Designing a nanobody against an AraC family transcriptional regulator from Leyella stercorea

Target, an AraC family transcriptional regulator (possibly one domain of it): MMKKLFFNTIQEFNDFIGVETLHPLVSIARVENTSPIQEAVHHYGLYALFLKENKGCKLSYGRTEYDFDEMTVTSFAPGQSIKVEPNPGVPLAKYTVLAFHPELLNRTQLGKNISRYEFFDYTSNEALHLSAAEVNIFRDVLSMISQELEHPIDRHSRELIVSNIELLLNYCLRFYDRQFITREEINHSVVKKFISLLDEYIAQKAEREGLITSNNYFRLRNLNYLVITMSTIKCAS

Starting nanobody, 115 residues, numbered sequentially along the chain: QVQLVESGGGLVQAGGSLRLSCAASGFTVGDYSMYWYRQAPGKEREWVAAIFRNSDYTEYADSVKGRFTISRDNAKNTVYLQMNSLKPEDTAVYYCYVGKKKPYWGQGTQVTVSA

Here is the predicted structure of the unmutated complex.
């Protein structure tokens, strides 16, 4: 029987990851544990953002692979369920997580506008991939929240924490806009370059051998379009 | 060994009051944030009140703000929840909690508010 875990309070989440509860409605934690991931379904009654370090990533382009590491953000909202599976032989990812309960946002401007952050509605298929500069910004804002939780909690703490969460979410909107624009620009540039090279190759071969018909030309061109657009990124963690 | 023991639950009419106690052993209550949670039949457990470590600052869930008061007595190593103007929707098992790196819960105390 598959295990089910429920994160309906910050305390439940903190008990799972093994950290002290400093605030009943918000948590920030760095997790570097080596405990094996157990198969389970995680049910979220919280908002959560995970800044994950992904090692051993590979980009496949044509017949060539390129190794790299990356930082990603995945986000969850109340009502979402996620199946978590072990991935044997893969190093456990290190992450920093910000989690907060919907009640934190009651009677705040962020609470009124939370639906604007559409990335909470994405399935887990659209992780946010951060540049090094963007990671620094993300960590700086997380640090402000962390410092407030370390500070003695007082009557100003909720407003300061919510303001920094709103700032973080606004940066995530900007980063997603950059990710979609960059992806489109890269795809366009790569496709143009590849088609130009393919046209040159086909023209040289047709001139030399007389073997390329117009039908074969279009098939070769369309097939190479598909190869470019089907390039994938795979990460070990 | 860390132990939390709740007491003071019972049956009360709407509009009445109760005072819950959480006696702690194995640690000093002033050094850690202390919390009350409750769970009504068929519902998820929910946070009720917090008193923060090294201070007298408190916070409350919206549903109880103005009616409930959390406090602590360091001499008795005990945390209290004073519940006033009780409503039938306050009916639940109330739990005391401290979230050290290992979680510690009390056994719970039943509060029943009749209409």
């Amino acid at each position: 029987m598959m295990k089910k875990l429920f994160f309906n309070t910050i305390q439940e989440f903190n008990d799972f990851i093994g950290v002290e509860t400093l605030h009943p409605l918000v948590s920030i934690a760095r997790v570097e544990n080596t405990s094996p991931i157990q198969e389970a379904v995680h049910h979220y009654g919280l908002y959560a953002l995970f800044l994950k370090e992904n090692k051993g990533c590979k980009l496949s382009y044509g017949r060539t692979e390129y190794d790299f590491d990356e930082m990603t953000v995945t986000s969850f909202a109340p009502g979402q369920s996620i199946k978590v599976e072990p991935n044997p032989g893969v190093p456990l990812a290190k992450y920093t997580v910000l989690a907060f309960h919907p009640e934190l946002l009651n009677r705040t401007q962020l609470g009124k506008n939370i639906s604007r952050y559409e990335f909470f509605d994405y399935t887990s298929n659209e992780a946010l991939h951060l540049s090094a500069a963007e990671v620094n910004i993300f960590r700086d804002v997380l640090s402000m929240i962390s410092q407030e939780l370390e500070h003695p909690i007082d009557r100003h703490s909720r407003e300061l924490i919510v303001s920094n969460i709103e700032l973080l979410l606004n940066y995530c909107l900007r980063f997603y806009d950059r990710q979609f624009i960059t992806r489109e620009e890269i795809n366009h540039s790569v496709v143009k370059k590849f088609i130009s090279l393919l046209d040159e190759y086909i023209a040289q071969k047709a001139e030399r051998e007389g073997l390329i018909t117009s039908n074969n030309y279009f098939r070769l061109r369309n097939l190479n379009y598909l190869v470019i657009t089907m390039s994938t990124i795979k990460c070990a963690s | 060994q860390v132990q939390l023991v709740e007491s003071g639950g019972g049956l009360v009419q709407a509009g009445g009051s109760l005072r819950l106690s959480c006696a702690a052993s194995g640690f000093t209550v002033g050094d850690y944030s202390m919390y009350w949670y409750r769970q009504a039949p068929g519902k998820e457990r929910e946070w009720v009140a917090a008193i923060f470590r090294n201070s007298d600052y408190t916070e409350y869930a919206d549903s109880v703000k103005g009616r409930f008061t959390i406090s602590r007595d360091n001499a008795k190593n005990t945390v209290y929840l004073q519940m006033n103007s009780l409503k039938p929707e306050d009916t639940a098992v109330y739990y005391c909690y401290v979230g050290k790196k290992k979680p510690y819960w009390g056994q719970g105390t039943q509060v029943t508010v009749s209409a």

All structures here are computed, and each change in binding reflects how a structure prediction model scores that variant's interface; nothing has been measured.

1. What happens when the starting nanobody takes two mutations, Y to R at position 32 in CDR1 and R to Y at position 53 in CDR2? The pair is predicted to impair binding, so the starting design remains the best design so far. Binder R53 forms a salt bridge with target E20, and Y53 finds no steady partner. Residue 32 only grazes E20, both as Y and as R. Elsewhere, binder D62 gains packing against target E103, while G99 loses a backbone hydrogen bond with T21. The likely cost is the lost charge pairing, since tyrosine has no positive charge to offer E20, though the two mutations are not separated here.

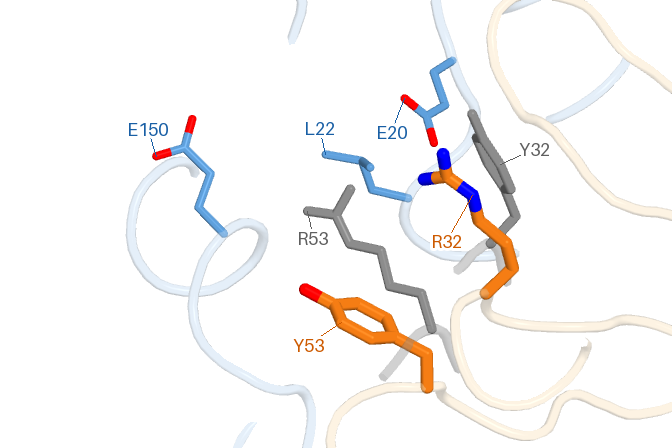
Close-up of the Y32R and R53Y mutations, with the old side chains in gray, the new ones in orange and target residues E20, L22 and E150 in blue. Only one of the repeated predictions is pictured each time, with dashes for its possible hydrogen bonds; a bond that most other predictions lack is treated as absent in the text.

2. Still working from the starting design, suppose two CDR2 residues change together: R to L at position 53 and Y to N at position 57. How does binding respond? It is predicted to be impaired severely, and neither mutation is kept. Before the change, R53 pairs with target E20 in a salt bridge, and Y57 lies against I153, D154 and R155 in a target loop. The model cannot place the double mutant reliably, so its new contacts cannot be read. Leucine is uncharged and asparagine is small and non-aromatic, so each probably gives up something useful, but this step cannot divide the blame.

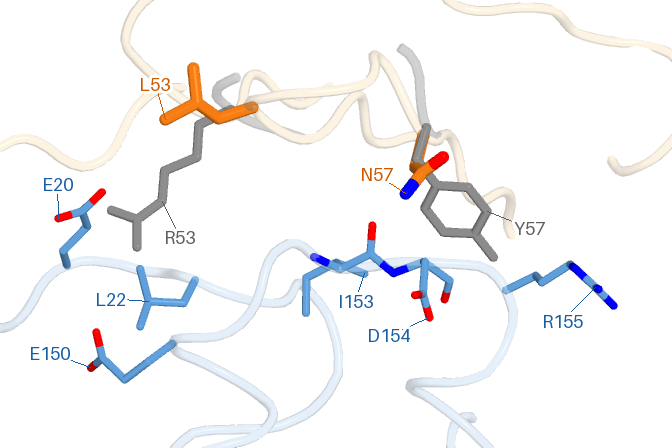
Close-up of the R53L and Y57N mutations, laid onto the earlier design's pose, with target residues E20, L22, E150, I153, D154 and R155.

3. Y97 sits in CDR3. What does the mutation Y to F at this position do, given that it removes a single hydroxyl group and leaves the ring? Binding is predicted to be impaired severely, and Y97 stays in the best design so far. There, the tyrosine packs against target helix residues Q11 and D15 and also hydrogen-bonds to D15. Phenylalanine could still offer a ring but not that hydrogen bond, which is the probable reason for the loss. The variant's own pose is too uncertain to show what F97 does instead.

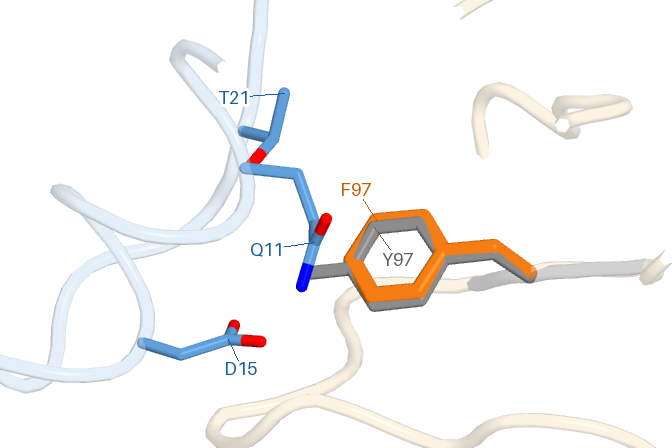
Close-up of the Y97F mutation, laid onto the earlier design's pose, with target residues Q11, D15 and T21.

4. Consider two arginines brought in at once: Y to R at position 35 in CDR1 and P to R at position 103 in CDR3. Does the starting design tolerate them? The pair is predicted to impair binding severely, and the starting design carries on unchanged. Its Y35 side chain hydrogen-bonds to the backbone of target T21 and packs on T21 and P24, while P103 packs on D15. No dependable pose emerges for the variant. Putting a charged, flexible chain where an aromatic ring meets a proline is a plausible cause, but the share owed to P103R is unknown.

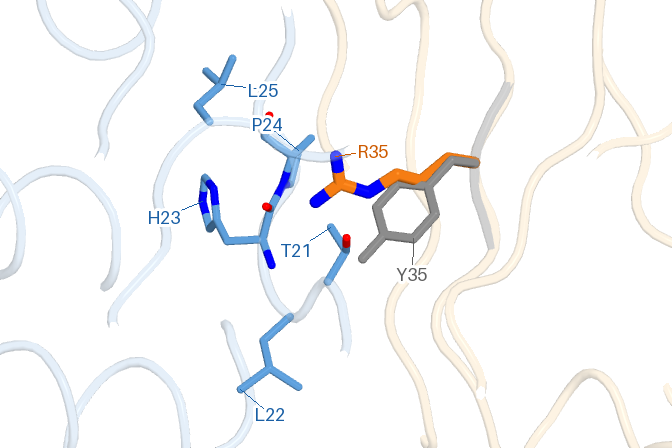
Close-up of the Y35R mutation, laid onto the earlier design's pose, with target residues T21, L22, H23, P24 and L25.

5. Now a smaller change in CDR2: T to A at position 58, which trades a polar side chain for a bare methyl group. Where does this leave the design? The mutation is predicted to improve binding, and A58 is carried forward in a new best design so far. Neither T58 nor A58 holds a steady contact with the target. The modelled interface even loses some listed contacts elsewhere: the R53 salt bridge with E20, the Y97 hydrogen bond to D15 and the G99 backbone hydrogen bond with T21. The contacts therefore do not explain the gain.

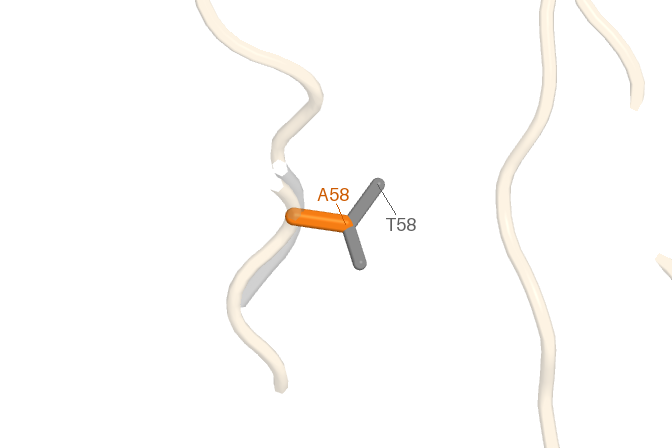
Close-up of the T58A mutation, where no target residue is close enough to be drawn.

6. With A58 in place, what follows from two more CDR2 mutations, A to G at position 50 and R to N at position 53? Binding is predicted to be impaired severely, so both are dropped. In the best design so far, A50 packs on target P24, and R53 makes only light contact with E20, L22 and E150. The model settles on no trustworthy placement for the double mutant. Asparagine is shorter than arginine and carries no charge, which may matter beside two glutamates, but the loss of A50's methyl group could contribute as well.

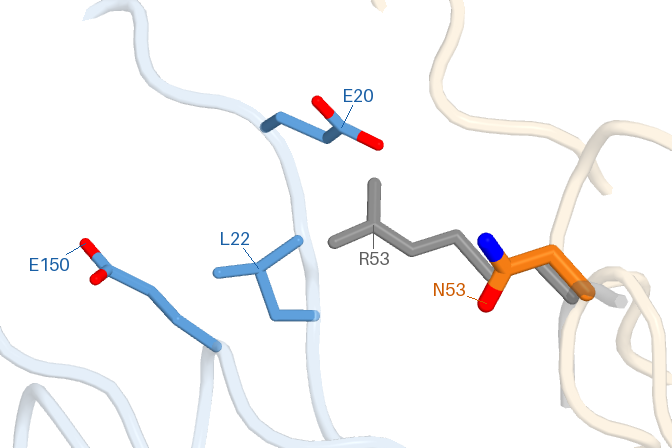
Close-up of the R53N mutation, laid onto the earlier design's pose, with target residues E20, L22 and E150.

7. Can a greasy but non-aromatic side chain stand in for the CDR2 tyrosine at position 57? The mutation is Y to L, made alone. It is predicted to impair binding severely, and Y57 is retained. That tyrosine packs across target loop residues I153, D154 and R155, whereas the position of L57 cannot be modelled with confidence. Leucine is hydrophobic yet lacks a flat ring, so the result suggests that the aromatic surface matters here, not greasiness alone.

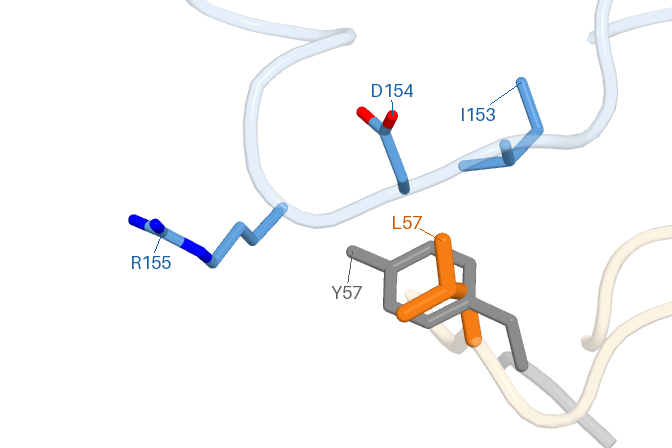
Close-up of the Y57L mutation, with target residues I153, D154 and R155.

8. What if one tyrosine becomes a larger aromatic while another becomes very small: Y to W at position 35 in CDR1 and Y to S at position 57 in CDR2? Together they are predicted to impair binding severely, and the best design so far keeps both tyrosines. Y35 hydrogen-bonds through its side chain to the backbone of target T21 and packs on T21 and P24; Y57 covers I153, D154 and R155. The variant's contacts are unresolved. Losing the ring at position 57 may well be enough to cause this, which leaves the effect of Y35W unsettled.

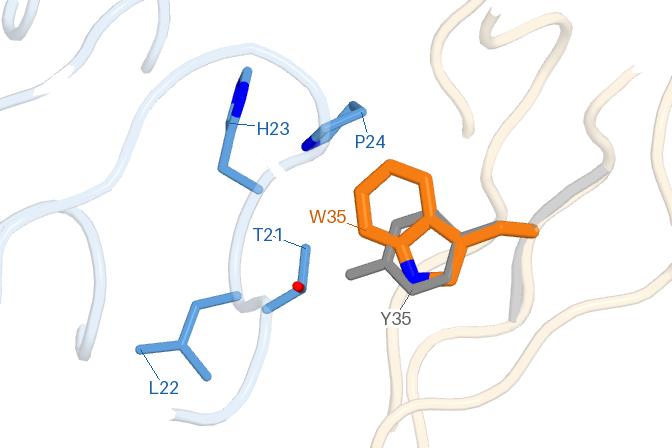
Close-up of the Y35W mutation, laid onto the earlier design's pose, with target residues T21, L22, H23 and P24.

9. Return to position 32 in CDR1, this time with a single mutation, Y to S, which swaps a large aromatic for a small polar residue. Is binding affected? It is predicted to improve, and S32 joins A58 in the best design so far. Neither the tyrosine nor the serine has a steady contact with the target, so nothing at the interface accounts for the gain. What the step does indicate is that a large aromatic ring is not needed here.

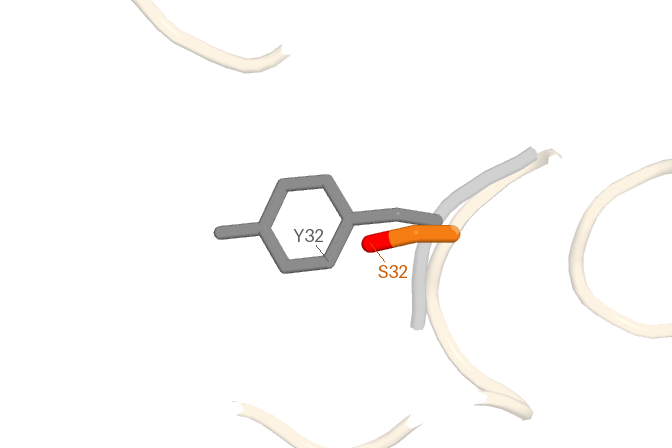
Close-up of the Y32S mutation, where no target residue is close enough to be drawn.

10. Glycine has no side chain. What does the design gain or lose when G99 in CDR3 takes on a full ring through the mutation G to H? Binding is predicted to stay about the same, so G99 is kept. The glycine only brushes against target E20, while H99 packs on it. The added contact is real in the model but brings no overall benefit, a reminder that more contact does not always mean stronger predicted binding.

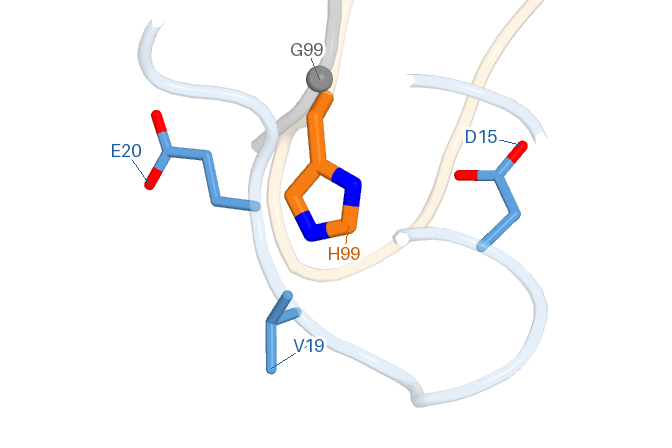
Close-up of the G99H mutation, with target residues D15, V19 and E20.

11. Position 55 in CDR2 offers a subtle test: S to T, which adds one methyl group and keeps the hydroxyl. Does that shift binding? The prediction is essentially unchanged, and S55 remains for now. Serine and threonine alike make only slight contact with target I153. One extra methyl at the edge of the interface apparently has too little to press against to make a difference.

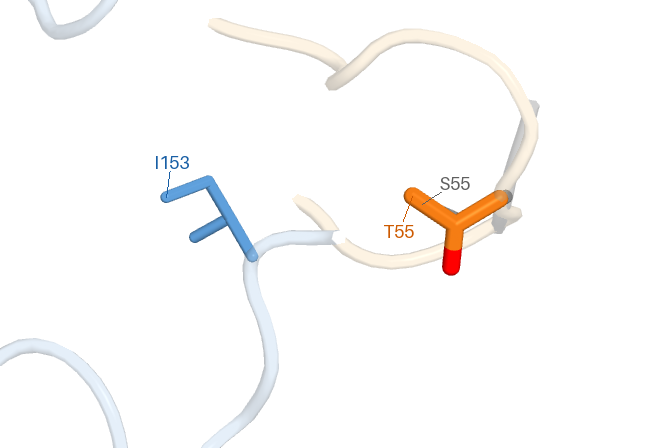
Close-up of the S55T mutation, with target residue I153.

12. How does the best design so far respond when R53 in CDR2 is changed alone, from R to T? Binding is predicted to be impaired severely, and the arginine stays. In this model, the R53 side chain hydrogen-bonds to the backbone of target E150, whereas T53 reaches no steady partner. Threonine is shorter and uncharged, which probably explains the loss. Because nothing else changes, this step ties the damage to position 53 itself.

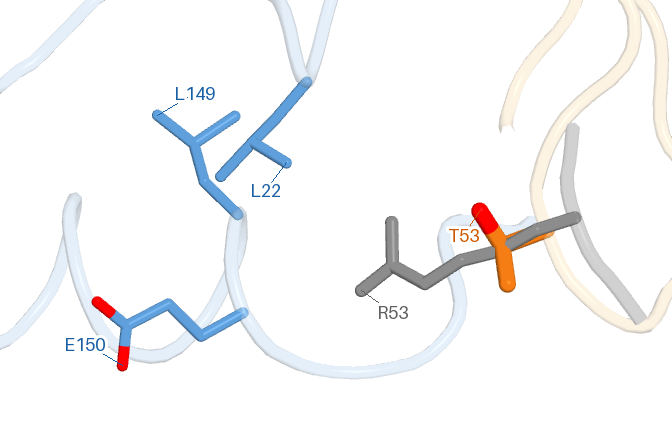
Close-up of the R53T mutation, with target residues L22, L149 and E150.

13. Suppose position 57 in CDR2 receives a long, positively charged side chain, through the single mutation Y to R. What is the effect? Binding is predicted to be impaired severely, so the best design so far still carries Y57. The tyrosine packs on target I153, D154 and R155; the arginine has no reliably modelled position. Besides removing the ring, the mutation brings a positive charge close to the target's own R155, and like charges repel, which is a likely part of the problem.

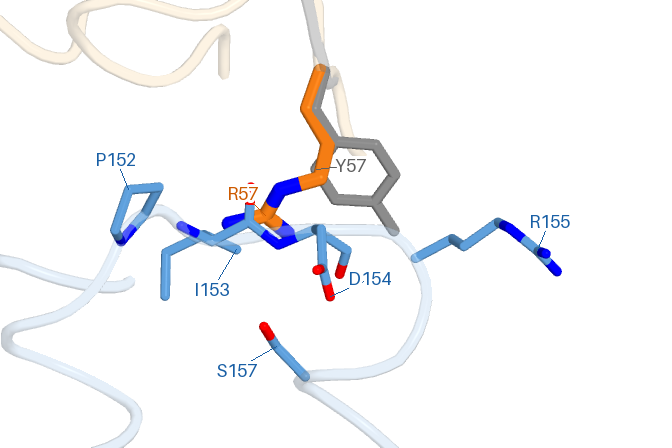
Close-up of the Y57R mutation, laid onto the earlier design's pose, with target residues P152, I153, D154, R155 and S157.

14. Two CDR2 aromatics are replaced together: F to L at position 52 and Y to Q at position 57. What becomes of binding? It is predicted to be impaired severely, and both aromatics are retained. F52 packs on target H23, P24 and I153, next to the patch of I153, D154 and R155 that Y57 covers. No credible arrangement of the new side chains is available. Glutamine has no ring, and losing the ring at position 57 could account for the result, so the cost of F52L remains open.

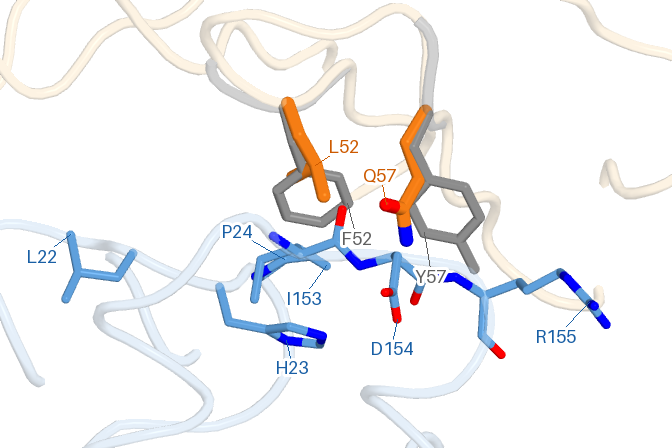
Close-up of the F52L and Y57Q mutations, laid onto the earlier design's pose, with target residues L22, H23, P24, I153, D154 and R155.

15. What if position 57 keeps its ring but loses its hydroxyl, Y to F, while P103 in CDR3 changes from P to I? The pair leaves predicted binding about where it was, and neither mutation is adopted. F57 still packs on target I153, D154 and R155, just as the tyrosine does, and I103 still packs on D15, as the proline does. The simplest reading is that the ring at position 57 matters more than its hydroxyl, although two opposing effects could also cancel.

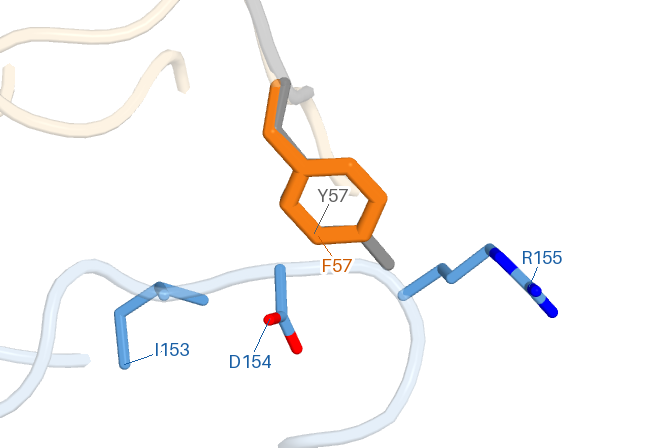
Close-up of the Y57F mutation, with target residues I153, D154 and R155.

16. Next come two ring-for-ring exchanges: Y to H at position 35 in CDR1 and F to Y at position 52 in CDR2. Is an aromatic of some kind sufficient at these places? Together they are predicted to impair binding severely, and the best design so far is unchanged. Y35 hydrogen-bonds to the backbone of target T21 and packs on T21 and P24, while F52 packs on H23, P24 and I153. The variant's pose is too doubtful to interpret. Histidine is smaller and more polar than tyrosine, and may fill the space less well, but F52Y could be equally responsible.

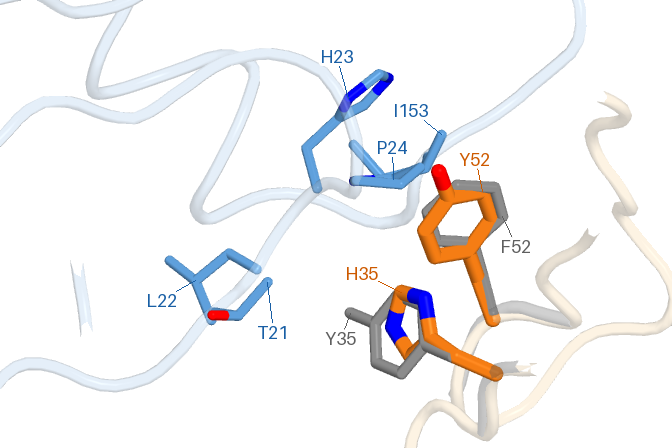
Close-up of the Y35H and F52Y mutations, laid onto the earlier design's pose, with target residues T21, L22, H23, P24 and I153.

17. Finally, S to T at position 55 in CDR2 is combined with K to E at position 102 in CDR3, which reverses a charge. What does the combination do? It is predicted to improve binding, and both mutations enter the best design so far. Residue 55 still only skims target I153, and residue 102 has no steady contact before or after. S55T made no difference by itself, so the gain probably depends on K102E, alone or in combination. The contacts do not show how.

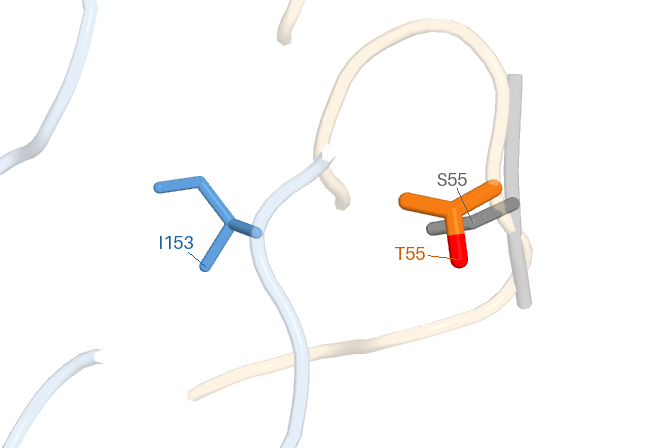
Close-up of the S55T mutation, with target residue I153.

The overall best design carries four mutations, Y32S, S55T, T58A and K102E, and is predicted to bind far better than the starting nanobody: QVQLVESGGGLVQAGGSLRLSCAASGFTVGDSSMYWYRQAPGKEREWVAAIFRNTDYAEYADSVKGRFTISRDNAKNTVYLQMNSLKPEDTAVYYCYVGKKEPYWGQGTQVTVSA

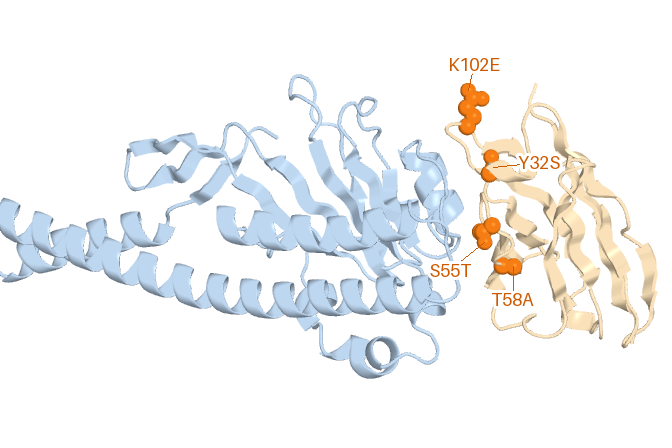
The whole final complex, with the target in pale blue, the binder in pale orange and the side chains that differ from the start shown as orange spheres.

What does this target want from a binder? The predictions favor keeping an aromatic ring at position 57 to cover target I153, D154 and R155. Leucine and arginine each fail there alone, while phenylalanine is tolerated alongside P103I. They favor tyrosine at position 97, hydroxyl included, against Q11 and D15. They also favor arginine at position 53, near E20 and E150: threonine alone is very costly, and every other replacement tried there came in a losing pair. Its contacts shift between models, however, and the final one lists none that is steady.

Y35, against T21 and P24, and F52, against H23, P24 and I153, look worth keeping, but they were only ever changed alongside another residue, so their individual needs are less certain. The same doubt applies to A50, which packs on P24. At position 103, isoleucine appears acceptable, while arginine was seen only in a losing pair. Untested framework residues also contribute, notably D62, which forms a salt bridge with target R107.

The gains came from positions without firm target contacts: serine at 32, alanine at 58 and probably glutamate at 102. The predictions therefore favor leaving the aromatic contacts intact and exploring the residues around them. What to avoid is removing the ring at 57, the hydroxyl at 97 or the arginine at 53, and assuming that an added contact, such as that of histidine at 99, will strengthen binding.